The starting design is a 124-residue nanobody directed at a DUF4325 domain-containing protein from Sphingobacteriaceae, possibly a single domain of that protein. Every structure and binding effect described here is computed, not measured.

Target sequence: MDLMISQVIDGNTAIAPSKGESVHEKIKQALIDQETVILDFTGMELMTTAFLNSAIGQLYAEFSTELLRDKLKIKWISQSDAVLLKKVTDTAKIYFANPADFEGNINERING

Starting nanobody: QVQLQESGGGLVQAGGSLRLSCAASGRISSTYNVGWFRQAPGKEREFVATVLWEDGSTVYADFVKGRFTLSRDNAKNMVYLQMNSLKPEDTAVYYCGANLLDFAVESADAYLYWGQGTQVTVSS

Structure prediction before any mutation:
Amino acid sequence: MDLMISQVIDGNTAIAPSKGESVHEKIKQALIDQETVILDFTGMELMTTAFLNSAIGQLYAEFSTELLRDKLKIKWISQSDAVLLKKVTDTAKIYFANPADFEGNINERING
Amino acid sequence: QVQLQESGGGLVQAGGSLRLSCAASGRISSTYNVGWFRQAPGKEREFVATVLWEDGSTVYADFVKGRFTLSRDNAKNMVYLQMNSLKPEDTAVYYCGANLLDFAVESADAYLYWGQGTQVTVSS
């Protein structure tokens, strides 16, 4: 499944977590259906860690790291957005591996 | 800044072996994955193999079929691609690249830094 982020959120500015939830639900449904998801960030001008955590970081609560490595692909992403996404996914992996130990700390890593 | 340098390419007969090396220098931290791609003339860059820095796990393209083995030396910041049972269709320029994202390791567009490439030519 090809998923163009700008089309899902009807825009090129991804700030709000609610826009991230829309992307999340499409990814989640495709993964439940055992489909490969190709993320396309073409046309995105601004994305926040809040959006990226809602869209992608929260997937680590529901799916294993191994499944996500196998099923999530990228068609295109800018260097600056890749840096933000790495911060979000690294923090999510730590948080959902040991949620009781890191609940306060994960907010600092994502926002900080 | 991340700097990558490939070496070990050359001319080899079908059925032969080559070992490619990728030297990483500069500001490569423990946060970058290092992978190998290849590009034949007129084709797009094709995923070959990658090793994840975080846990050392490896991912191989299906066409590898156990012929290639990826390894790394963390102390030297080196990644090696041992290529055995080479076929003429393996002829390409081989590139190493650095990627930040664990889940997009097969996607060339997620690799932020690339080496200059090393030519591998497999003759029949």
């Amino acid at each position: 499944m090809d998923l163009m982020i700008s089309q899902v959120i009807d825009g090129n500015t991804a700030i709000a977590p609610s826009k991230g939830e829309s992307v999340h639900e499409k990814i989640k449904q495709a993964l439940i259906d055992q489909e490969t998801v190709i993320l396309d960030f073409t046309g995105m001008e601004l994305m926040t860690t809040a959006f990226l955590n809602s869209a992608i970081g929260q997937l680590y609560a529901e799916f294993s790291t191994e499944l996500l490595r196998d099923k999530l692909k990228i068609k295109w992403i800018s260097q600056s957005d890749a840096v933000l996404l790495k911060k979000v996914t690294d923090t999510a992996k730590i948080y959902f591996a040991n949620p009781a130990d890191f609940e306060g700390n994960i907010n600092e890593r994502i926002n900080g | 800044q991340v700097q990558l340098q490939e070496s070990g390419g050359g001319l080899v007969q079908a059925g032969g072996s080559l070992r490619l090396s990728c030297a990483a220098s500069g500001r490569i931290s423990s946060t970058y994955n290092v992978g190998w791609f290849r590009q034949a003339p007129g084709k797009e860059r094709e995923f070959v193999a990658t090793v994840l820095w975080e846990d050392g796990s490896t991912v191989y393209a299906d066409f590898v079929k156990g012929r290639f083995t990826l390894s790394r030396d963390n102390a030297k910041n080196m990644v090696y691609l041992q290529m055995n049972s080479l076929k003429p269709e393996d002829t390409a320029v081989y590139y190493c690249g650095a990627n930040l994202l664990d889940f997009a390791v097969e996607s060339a567009d997620a690799y932020l830094y690339w080496g200059q490439g090393t030519q591998v030519t497999v003759s029949s």

Numbering runs sequentially along each chain and follows no antibody scheme. The nanobody meets the target mainly through CDR3, which lies along the target strand containing Lys73 and Ile74 and reaches the helix carrying Gln79, Leu85 and Lys86. CDR2 adds contacts with target Arg69 and Lys93. All substitutions are in the nanobody. Each variant is made from, and compared with, the working design, meaning the best one so far.

## Variant 1: Ala104Arg

Ala104 in CDR3 rests against target Ile74. Is Ala104Arg predicted to be beneficial, detrimental or neutral?

Result: Strongly detrimental. No reliable pose emerges. A long, positive side chain probably fits poorly so near target Arg69 and Lys73, which share its charge.

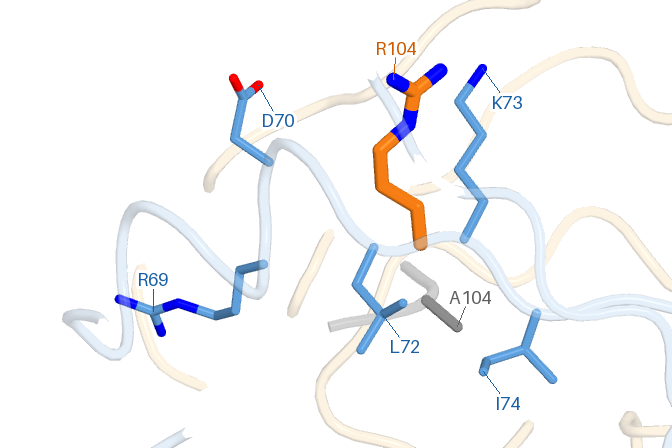
Ala104Arg near target Arg69, Lys73 and Ile74, with the old side chain gray, the new one orange and target residues blue. Throughout, dashed lines are the polar contacts of just the one model drawn; the description keeps to bonds found in a majority of the models.

## Variant 2: Thr31Ile

Thr31 in CDR1 only grazes target Lys86. Does predicted binding go up, go down or stay flat after Thr31Ile?

Result: Down, and the binder's placement becomes uncertain. So slight a contact explains little, though a hydrophobic group may be unwelcome near the lysine's charge.

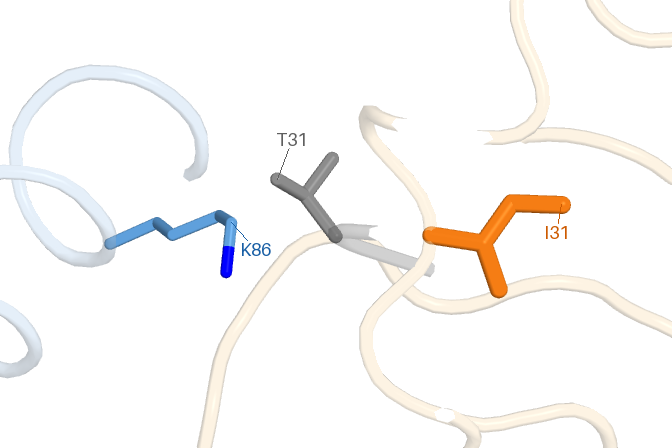
Thr31Ile, laid onto the earlier design's pose, with target Lys86.

## Variant 3: Phe103Glu

Phe103 in CDR3 sits against target Leu72, Ile74 and Leu85. Is Phe103Glu expected to improve binding?

Result: No, predicted binding declines. Glu103 turns to other target residues, hydrogen bonding to Tyr60, touching Thr89 and pairing with Lys93, while binder Glu54 loses its own salt bridge to Lys93. These polar contacts apparently cannot repay the lost hydrophobic packing.

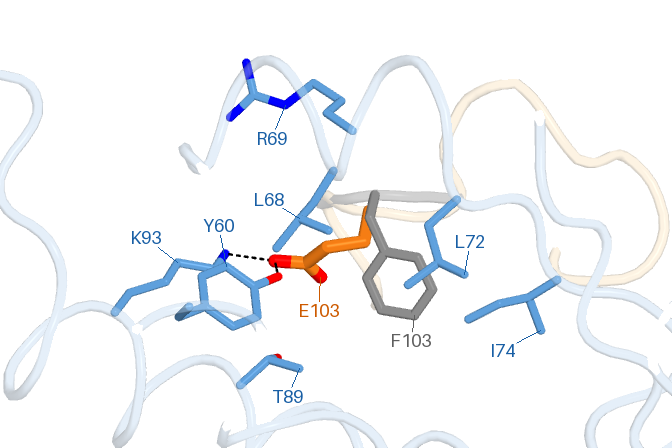
Phe103Glu among target Tyr60, Leu72, Ile74, Thr89 and Lys93.

## Variant 4: Phe103Gly

Phe103Gly removes the side chain that meets target Leu72, Ile74 and Leu85. Which label fits the prediction: beneficial, detrimental or neutral?

Result: Strongly detrimental, with no dependable pose. Glycine probably leaves the hydrophobic patch unfilled and loosens the loop as well.

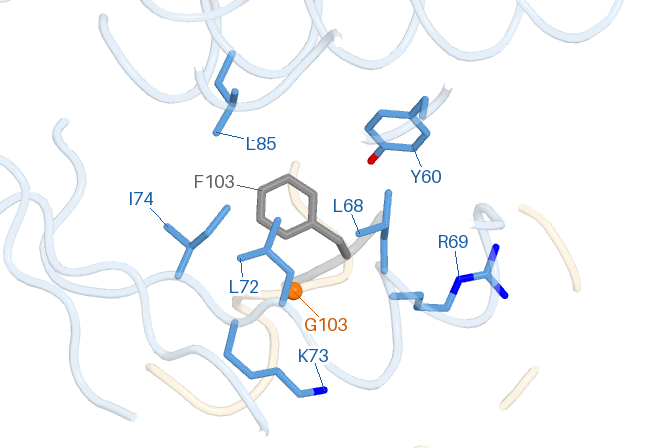
Phe103Gly with target Leu68, Leu72, Ile74 and Leu85.

## Variant 5: Glu54Gly/Ala110Val

Glu54 in CDR2 forms a salt bridge with target Lys93, and Ala110 in CDR3 touches target Ile74. Up, down or flat: modelled binding after Glu54Gly/Ala110Val?

Result: Down. The complex cannot be placed with confidence. The lost charge, crowding by valine or both could be responsible, and this variant cannot separate them.

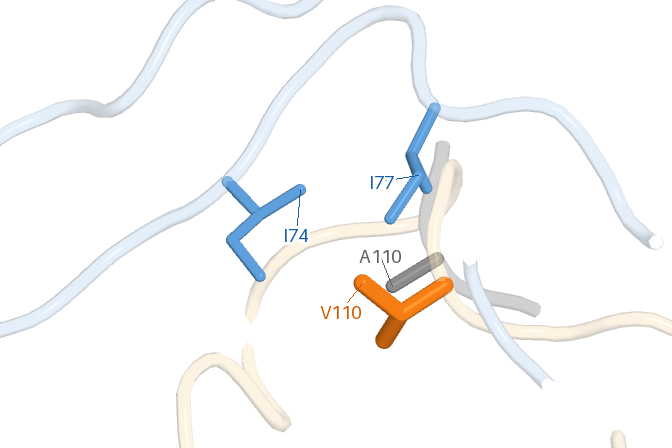
The Ala110Val substitution with target Ile74 and Ile77.

## Variant 6: Ala104Val

Ala104Val adds two methyl groups to a residue that contacts target Ile74. Does predicted binding improve over the working design?

Result: No, it is on a par. Val104 leans on target Lys73 and makes a backbone hydrogen bond with Ile74. Binder Asp102 gains a salt bridge to target Arg69, and binder Leu101 reaches Ala82. However, the binder gives up its Glu54 salt bridge to target Lys93 and some packing on target Val83 and Leu85. Gains and losses seem to cancel, and Ala104 stays.

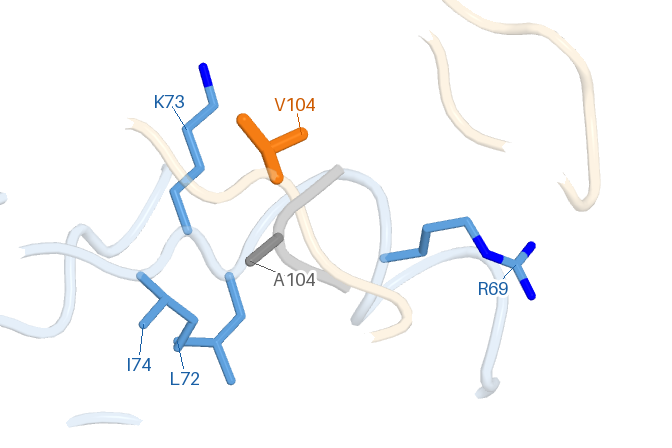
Ala104Val beside target Arg69, Leu72, Lys73 and Ile74.

## Variant 7: Tyr113His

Tyr113, late in CDR3, hydrogen bonds to target Gln79. Should Tyr113His be beneficial, detrimental or neutral in the prediction?

Result: Neutral. The shorter histidine hardly reaches Gln79, suggesting that this peripheral hydrogen bond contributes little. Tyr113 stays.

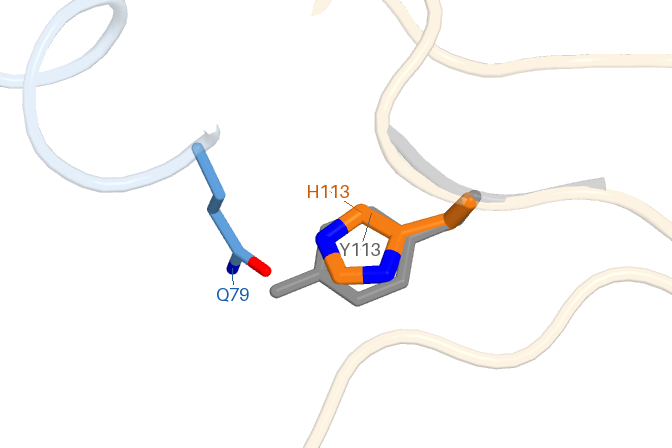
Tyr113His with target Gln79.

## Variant 8: Ser107Leu

Ser107 in CDR3 lies against target Ile74 and hydrogen bonds to its backbone. Is computed binding up, down or flat after Ser107Leu?

Result: Sharply down, and no convincing pose remains. Leucine has no hydroxyl to offer the backbone and is probably too bulky for so close an approach to the strand.

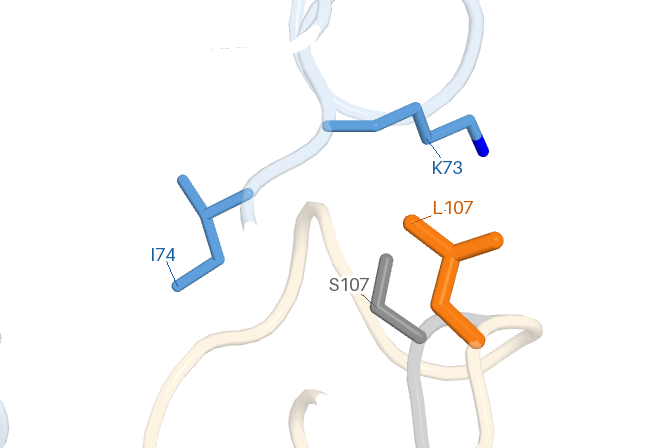
Ser107Leu next to target Lys73 and Ile74.

## Variant 9: Ser107Gln

Ser107Gln replaces the same partner of the target's Ile74 backbone with a longer polar residue. Is binding predicted to improve?

Result: No, it declines, and the pose is again uncertain. Glutamine can form hydrogen bonds, so polarity alone seems insufficient. Serine's short reach probably matters too.

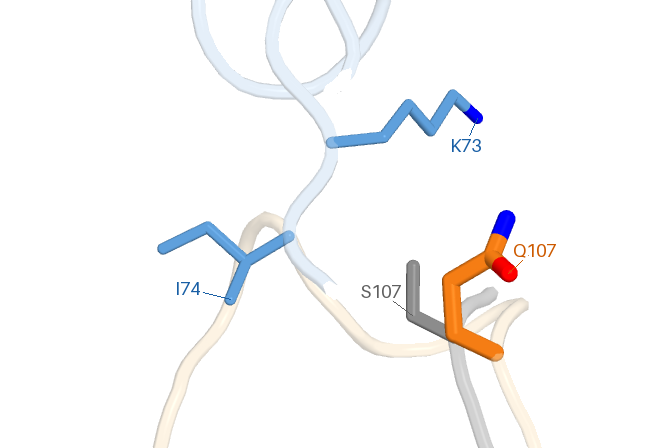
Ser107Gln next to target Lys73 and Ile74.

## Variant 10: Phe103Leu

Phe103Leu puts an aliphatic side chain in place of the ring that touches target Leu72, Ile74 and Leu85. Is the predicted effect beneficial, detrimental or neutral?

Result: Beneficial, and this becomes the working design. Leu103 nestles against target Leu68 and Ile74 and forms a backbone hydrogen bond with Ile74. Binder Leu101 now reaches target Ile77 and Ala82, and binder Glu54 adds a salt bridge to Arg69, although binder Ser107 stops packing on Ile74. Unlike glutamate or glycine, leucine preserves hydrophobic contact, and its smaller size may let the loop settle closer to the strand.

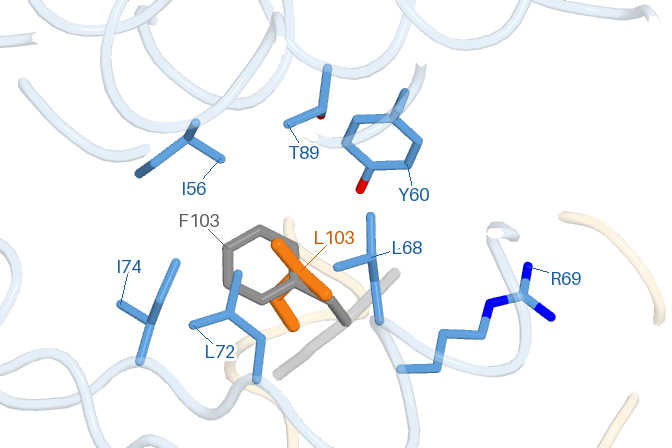
Phe103Leu among target Tyr60, Leu68, Leu72 and Ile74.

## Variant 11: Leu100Trp/Leu101Asn

In CDR3, Leu100 touches target Val83 and Lys86, while Leu101 contacts target Ile77, Ala82, Leu85 and Lys86. Up, down or flat: predicted binding after Leu100Trp/Leu101Asn?

Result: Far down, with no trustworthy pose. Asparagine may be too polar for this surface, or tryptophan too large. Neither can be blamed individually.

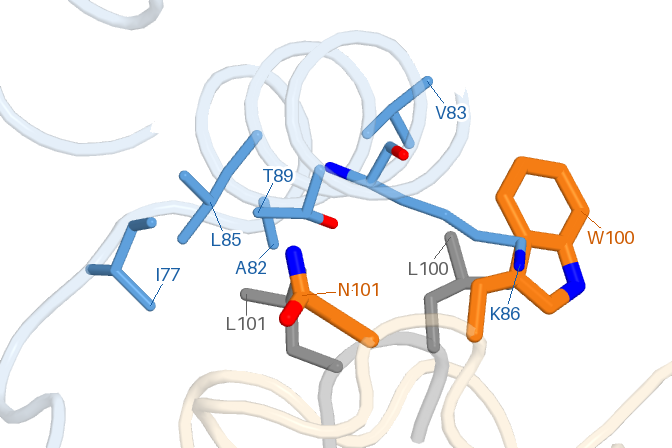
Leu100Trp/Leu101Asn with target Ile77, Ala82, Val83, Leu85 and Lys86.

## Variant 12: Thr31Asp

Thr31Asp places a negative charge at the CDR1 position that just brushes target Lys86. Does modelled binding improve?

Result: Yes, it improves, and Asp31 joins Leu103 in the working design. Asp31 still scarcely touches Lys86, so direct contacts do not explain the gain. Longer-range attraction to the positive target surface is plausible, and would fit the poorer showing of isoleucine here.

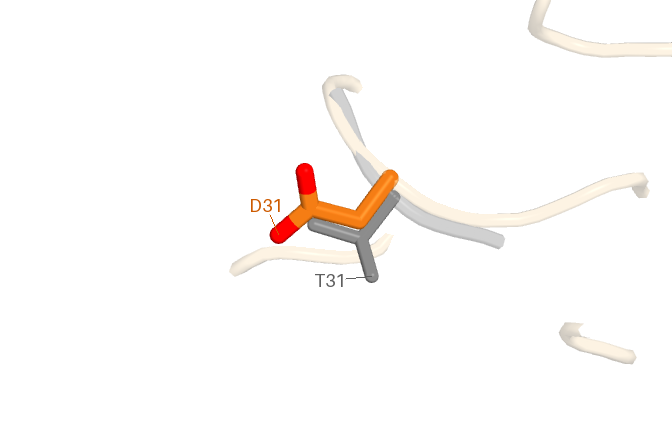
Thr31Asp, with no target residue close enough to be drawn.

## Variant 13: Ala104Pro

Ala104 still contacts target Ile74. Choose a label for the predicted effect of Ala104Pro: beneficial, detrimental or neutral.

Result: Strongly detrimental. Pro104 lies against target Arg69 and Lys73, and both it and binder Glu106 make backbone hydrogen bonds with Ile74. Meanwhile binder Leu103 loses its bond to Ile74, and binder Asp109 loses one to the target's Trp76 backbone. The rigid proline seems to shift the loop into an arrangement that suits its present neighbors poorly, despite the new contacts.

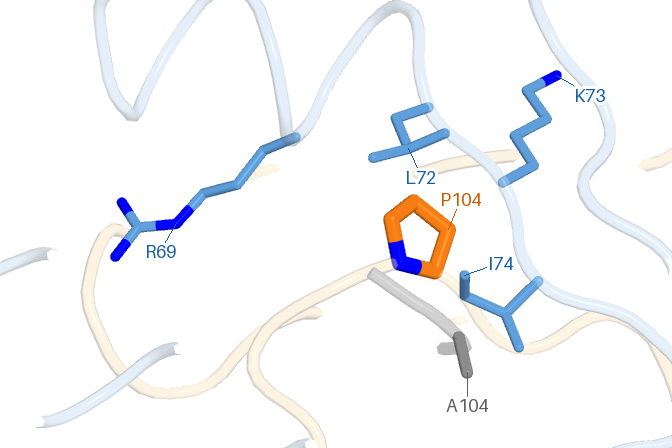
Ala104Pro beside target Arg69, Leu72, Lys73 and Ile74.

## Variant 14: Glu54Ala

Glu54 now forms salt bridges with both target Arg69 and Lys93. Does expected binding go up, go down or stay flat with Glu54Ala?

Result: Steeply down. Ala54 makes no lasting contact, and CDR3 also loses the Leu101 packing on target Ile77 and the Asp109 bond to target Trp76. The acid probably helps hold this pose in place, which may also account for some of the decline with Glu54Gly/Ala110Val.

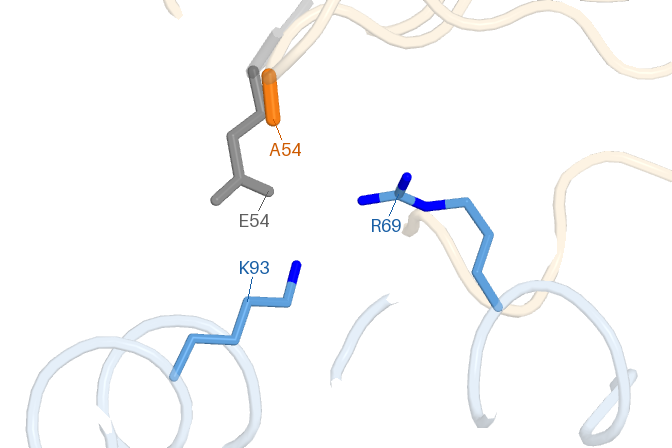
Glu54Ala with target Arg69 and Lys93.

## Variant 15: Leu101Tyr

Leu101 fits among target Ile77, Ala82, Leu85 and Lys86. Is Leu101Tyr predicted to bind better than the working design?

Result: No, predicted binding declines greatly, and no clear pose is found. A long, flat ring with a polar tip probably cannot fit where the compact leucine does.

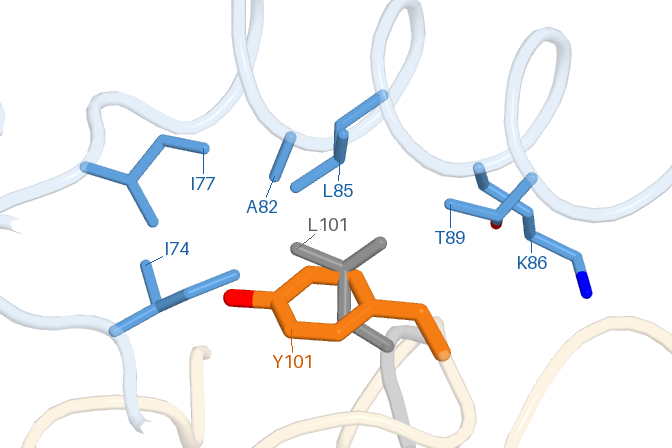
Leu101Tyr among target Ile77, Ala82, Leu85 and Lys86.

## Variant 16: Leu101Asp

Leu101Asp brings an acid to the same site, by target Ile77, Ala82, Leu85 and Lys86. Is it computed to be beneficial, detrimental or neutral?

Result: Strongly detrimental. Asp101 still touches Leu85 and Lys86 and hydrogen bonds to target Thr89, but it no longer meets Ile77 or Ala82. Binder Leu100 and Tyr111 gain backbone hydrogen bonds, while binder Ser107 and Asp109 lose contacts with target Lys75 and Trp76. Together with the tyrosine result, this suggests a site that needs a moderately sized hydrophobe, despite the neighboring lysine.

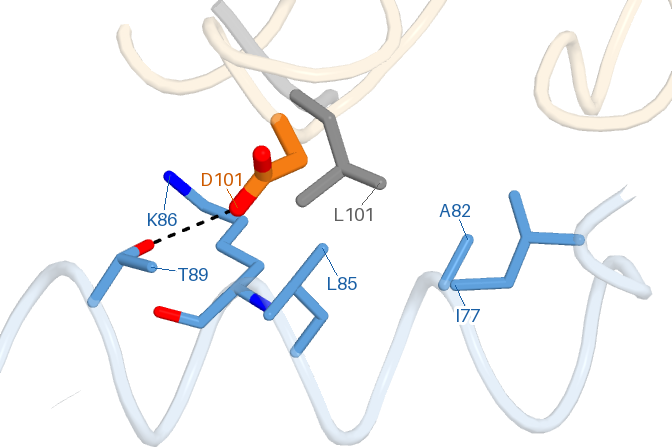
Leu101Asp among target Ile77, Ala82, Leu85, Lys86 and Thr89.

## Variant 17: Tyr111Trp

Tyr111 in CDR3 has no consistent contact with the target. Up, down or flat: predicted binding after Tyr111Trp?

Result: Down. Trp111 only skims target Gln79, yet the backbone pairing with target Ile74 moves from binder Leu103 to Ala104 and Glu106, and binder Leu101 leaves target Ile77. The larger ring may act indirectly by reshaping the loop.

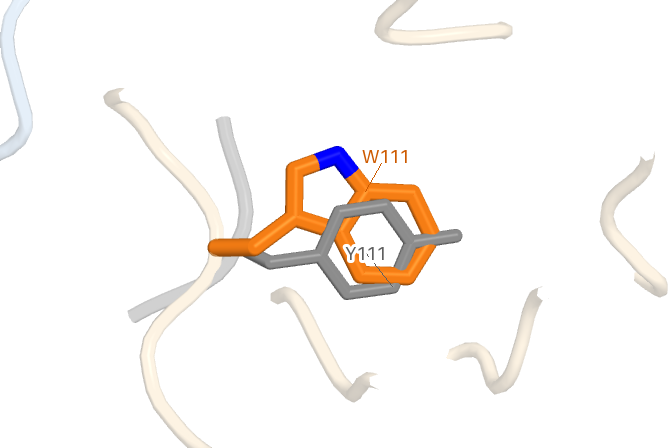
Tyr111Trp, with no target residue close enough to be drawn.

## Variant 18: Ala104Pro/Glu106Leu

Ala104 touches target Ile74, and Glu106 in CDR3 lies against target Lys73 and forms a salt bridge with it. Is Ala104Pro/Glu106Leu expected to improve binding?

Result: Yes, predicted binding improves, and both substitutions enter the working design. Pro104 contacts target Arg69 and Lys73, Leu106 packs against target Ile38 and Lys73, and both make backbone hydrogen bonds with Ile74. Binder Ala110 adds a backbone bond with target Ile77, while binder Val59 and Ser107 reach Lys73 and Trp76, respectively. Binder Glu54 loses both salt bridges, and binder Leu101 loses target Ile77.

Since proline alone is strongly detrimental, Leu106 makes the difference in this background, perhaps by giving the shifted loop a hydrophobic hold on Ile38. Glu106Leu is not tried alone, so whether it needs the proline is unknown.

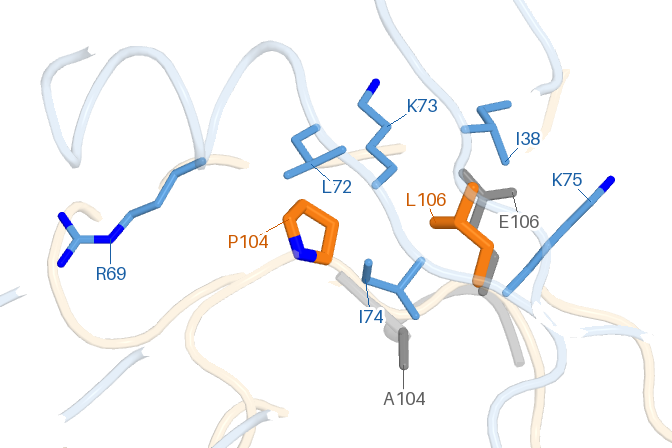
Ala104Pro/Glu106Leu, with the old binder laid onto the new pose, near target Ile38, Arg69, Lys73 and Ile74.

## Variant 19: Leu100Phe

Leu100 now touches only Lys86 on the target. Is Leu100Phe predicted to be beneficial, detrimental or neutral?

Result: Neutral. Phe100 spreads over target Ala82, Val83 and Lys86 and makes a backbone hydrogen bond to Lys86, but binder Ala110 loses its bond with target Ile77. The trade appears even, and Leu100 stays.

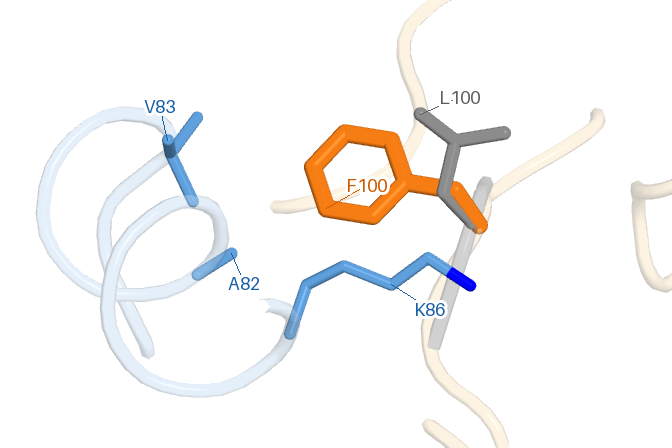
Leu100Phe with target Ala82, Val83 and Lys86.

## The final design and what the target wants

The best design carries Thr31Asp/Phe103Leu/Ala104Pro/Glu106Leu. It is predicted to bind far better than the starting nanobody, and its interface is modelled with confidence.

Final nanobody: QVQLQESGGGLVQAGGSLRLSCAASGRISSDYNVGWFRQAPGKEREFVATVLWEDGSTVYADFVKGRFTLSRDNAKNMVYLQMNSLKPEDTAVYYCGANLLDLPVLSADAYLYWGQGTQVTVSS

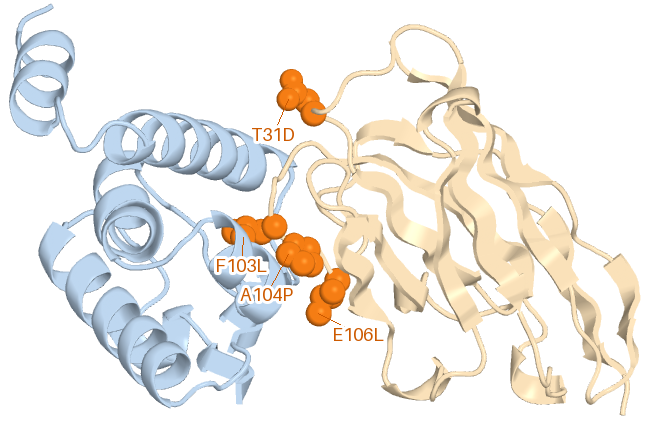
The whole final complex, with the target pale blue, the binder pale orange and side chains that differ from the start as orange spheres.

The predictions favor a CDR3 that pairs its backbone with the target around Ile74 and Ile77, supported by compact hydrophobic side chains. Binder Leu101 covers target Ala82, Leu85 and Lys86, Leu103 meets target Leu68, Leu72 and Ile74, and Leu106 reaches target Ile38. Pro104 is favored only in company with Leu106. Position 107 appears to need a small polar residue such as serine, which in the final model bonds to the target's Trp76 backbone.

Around this core, the predictions favor acidic residues. Binder Asp55 and Asp102 pair with target Arg69, and Asp102 also with Lys93. Aspartate helps at position 31, and Glu54 is worth keeping, although its removal is tested only before its salt bridges disappear. Positions 100 and 113 look more forgiving, accepting phenylalanine and histidine, respectively.

The predictions disfavor acids at 101 or 103, tyrosine at 101, glycine at 103, arginine at 104, longer side chains at 107, isoleucine at 31 and tryptophan at 111. A new polar contact does not appear to make up for lost hydrophobic packing at the center of this interface.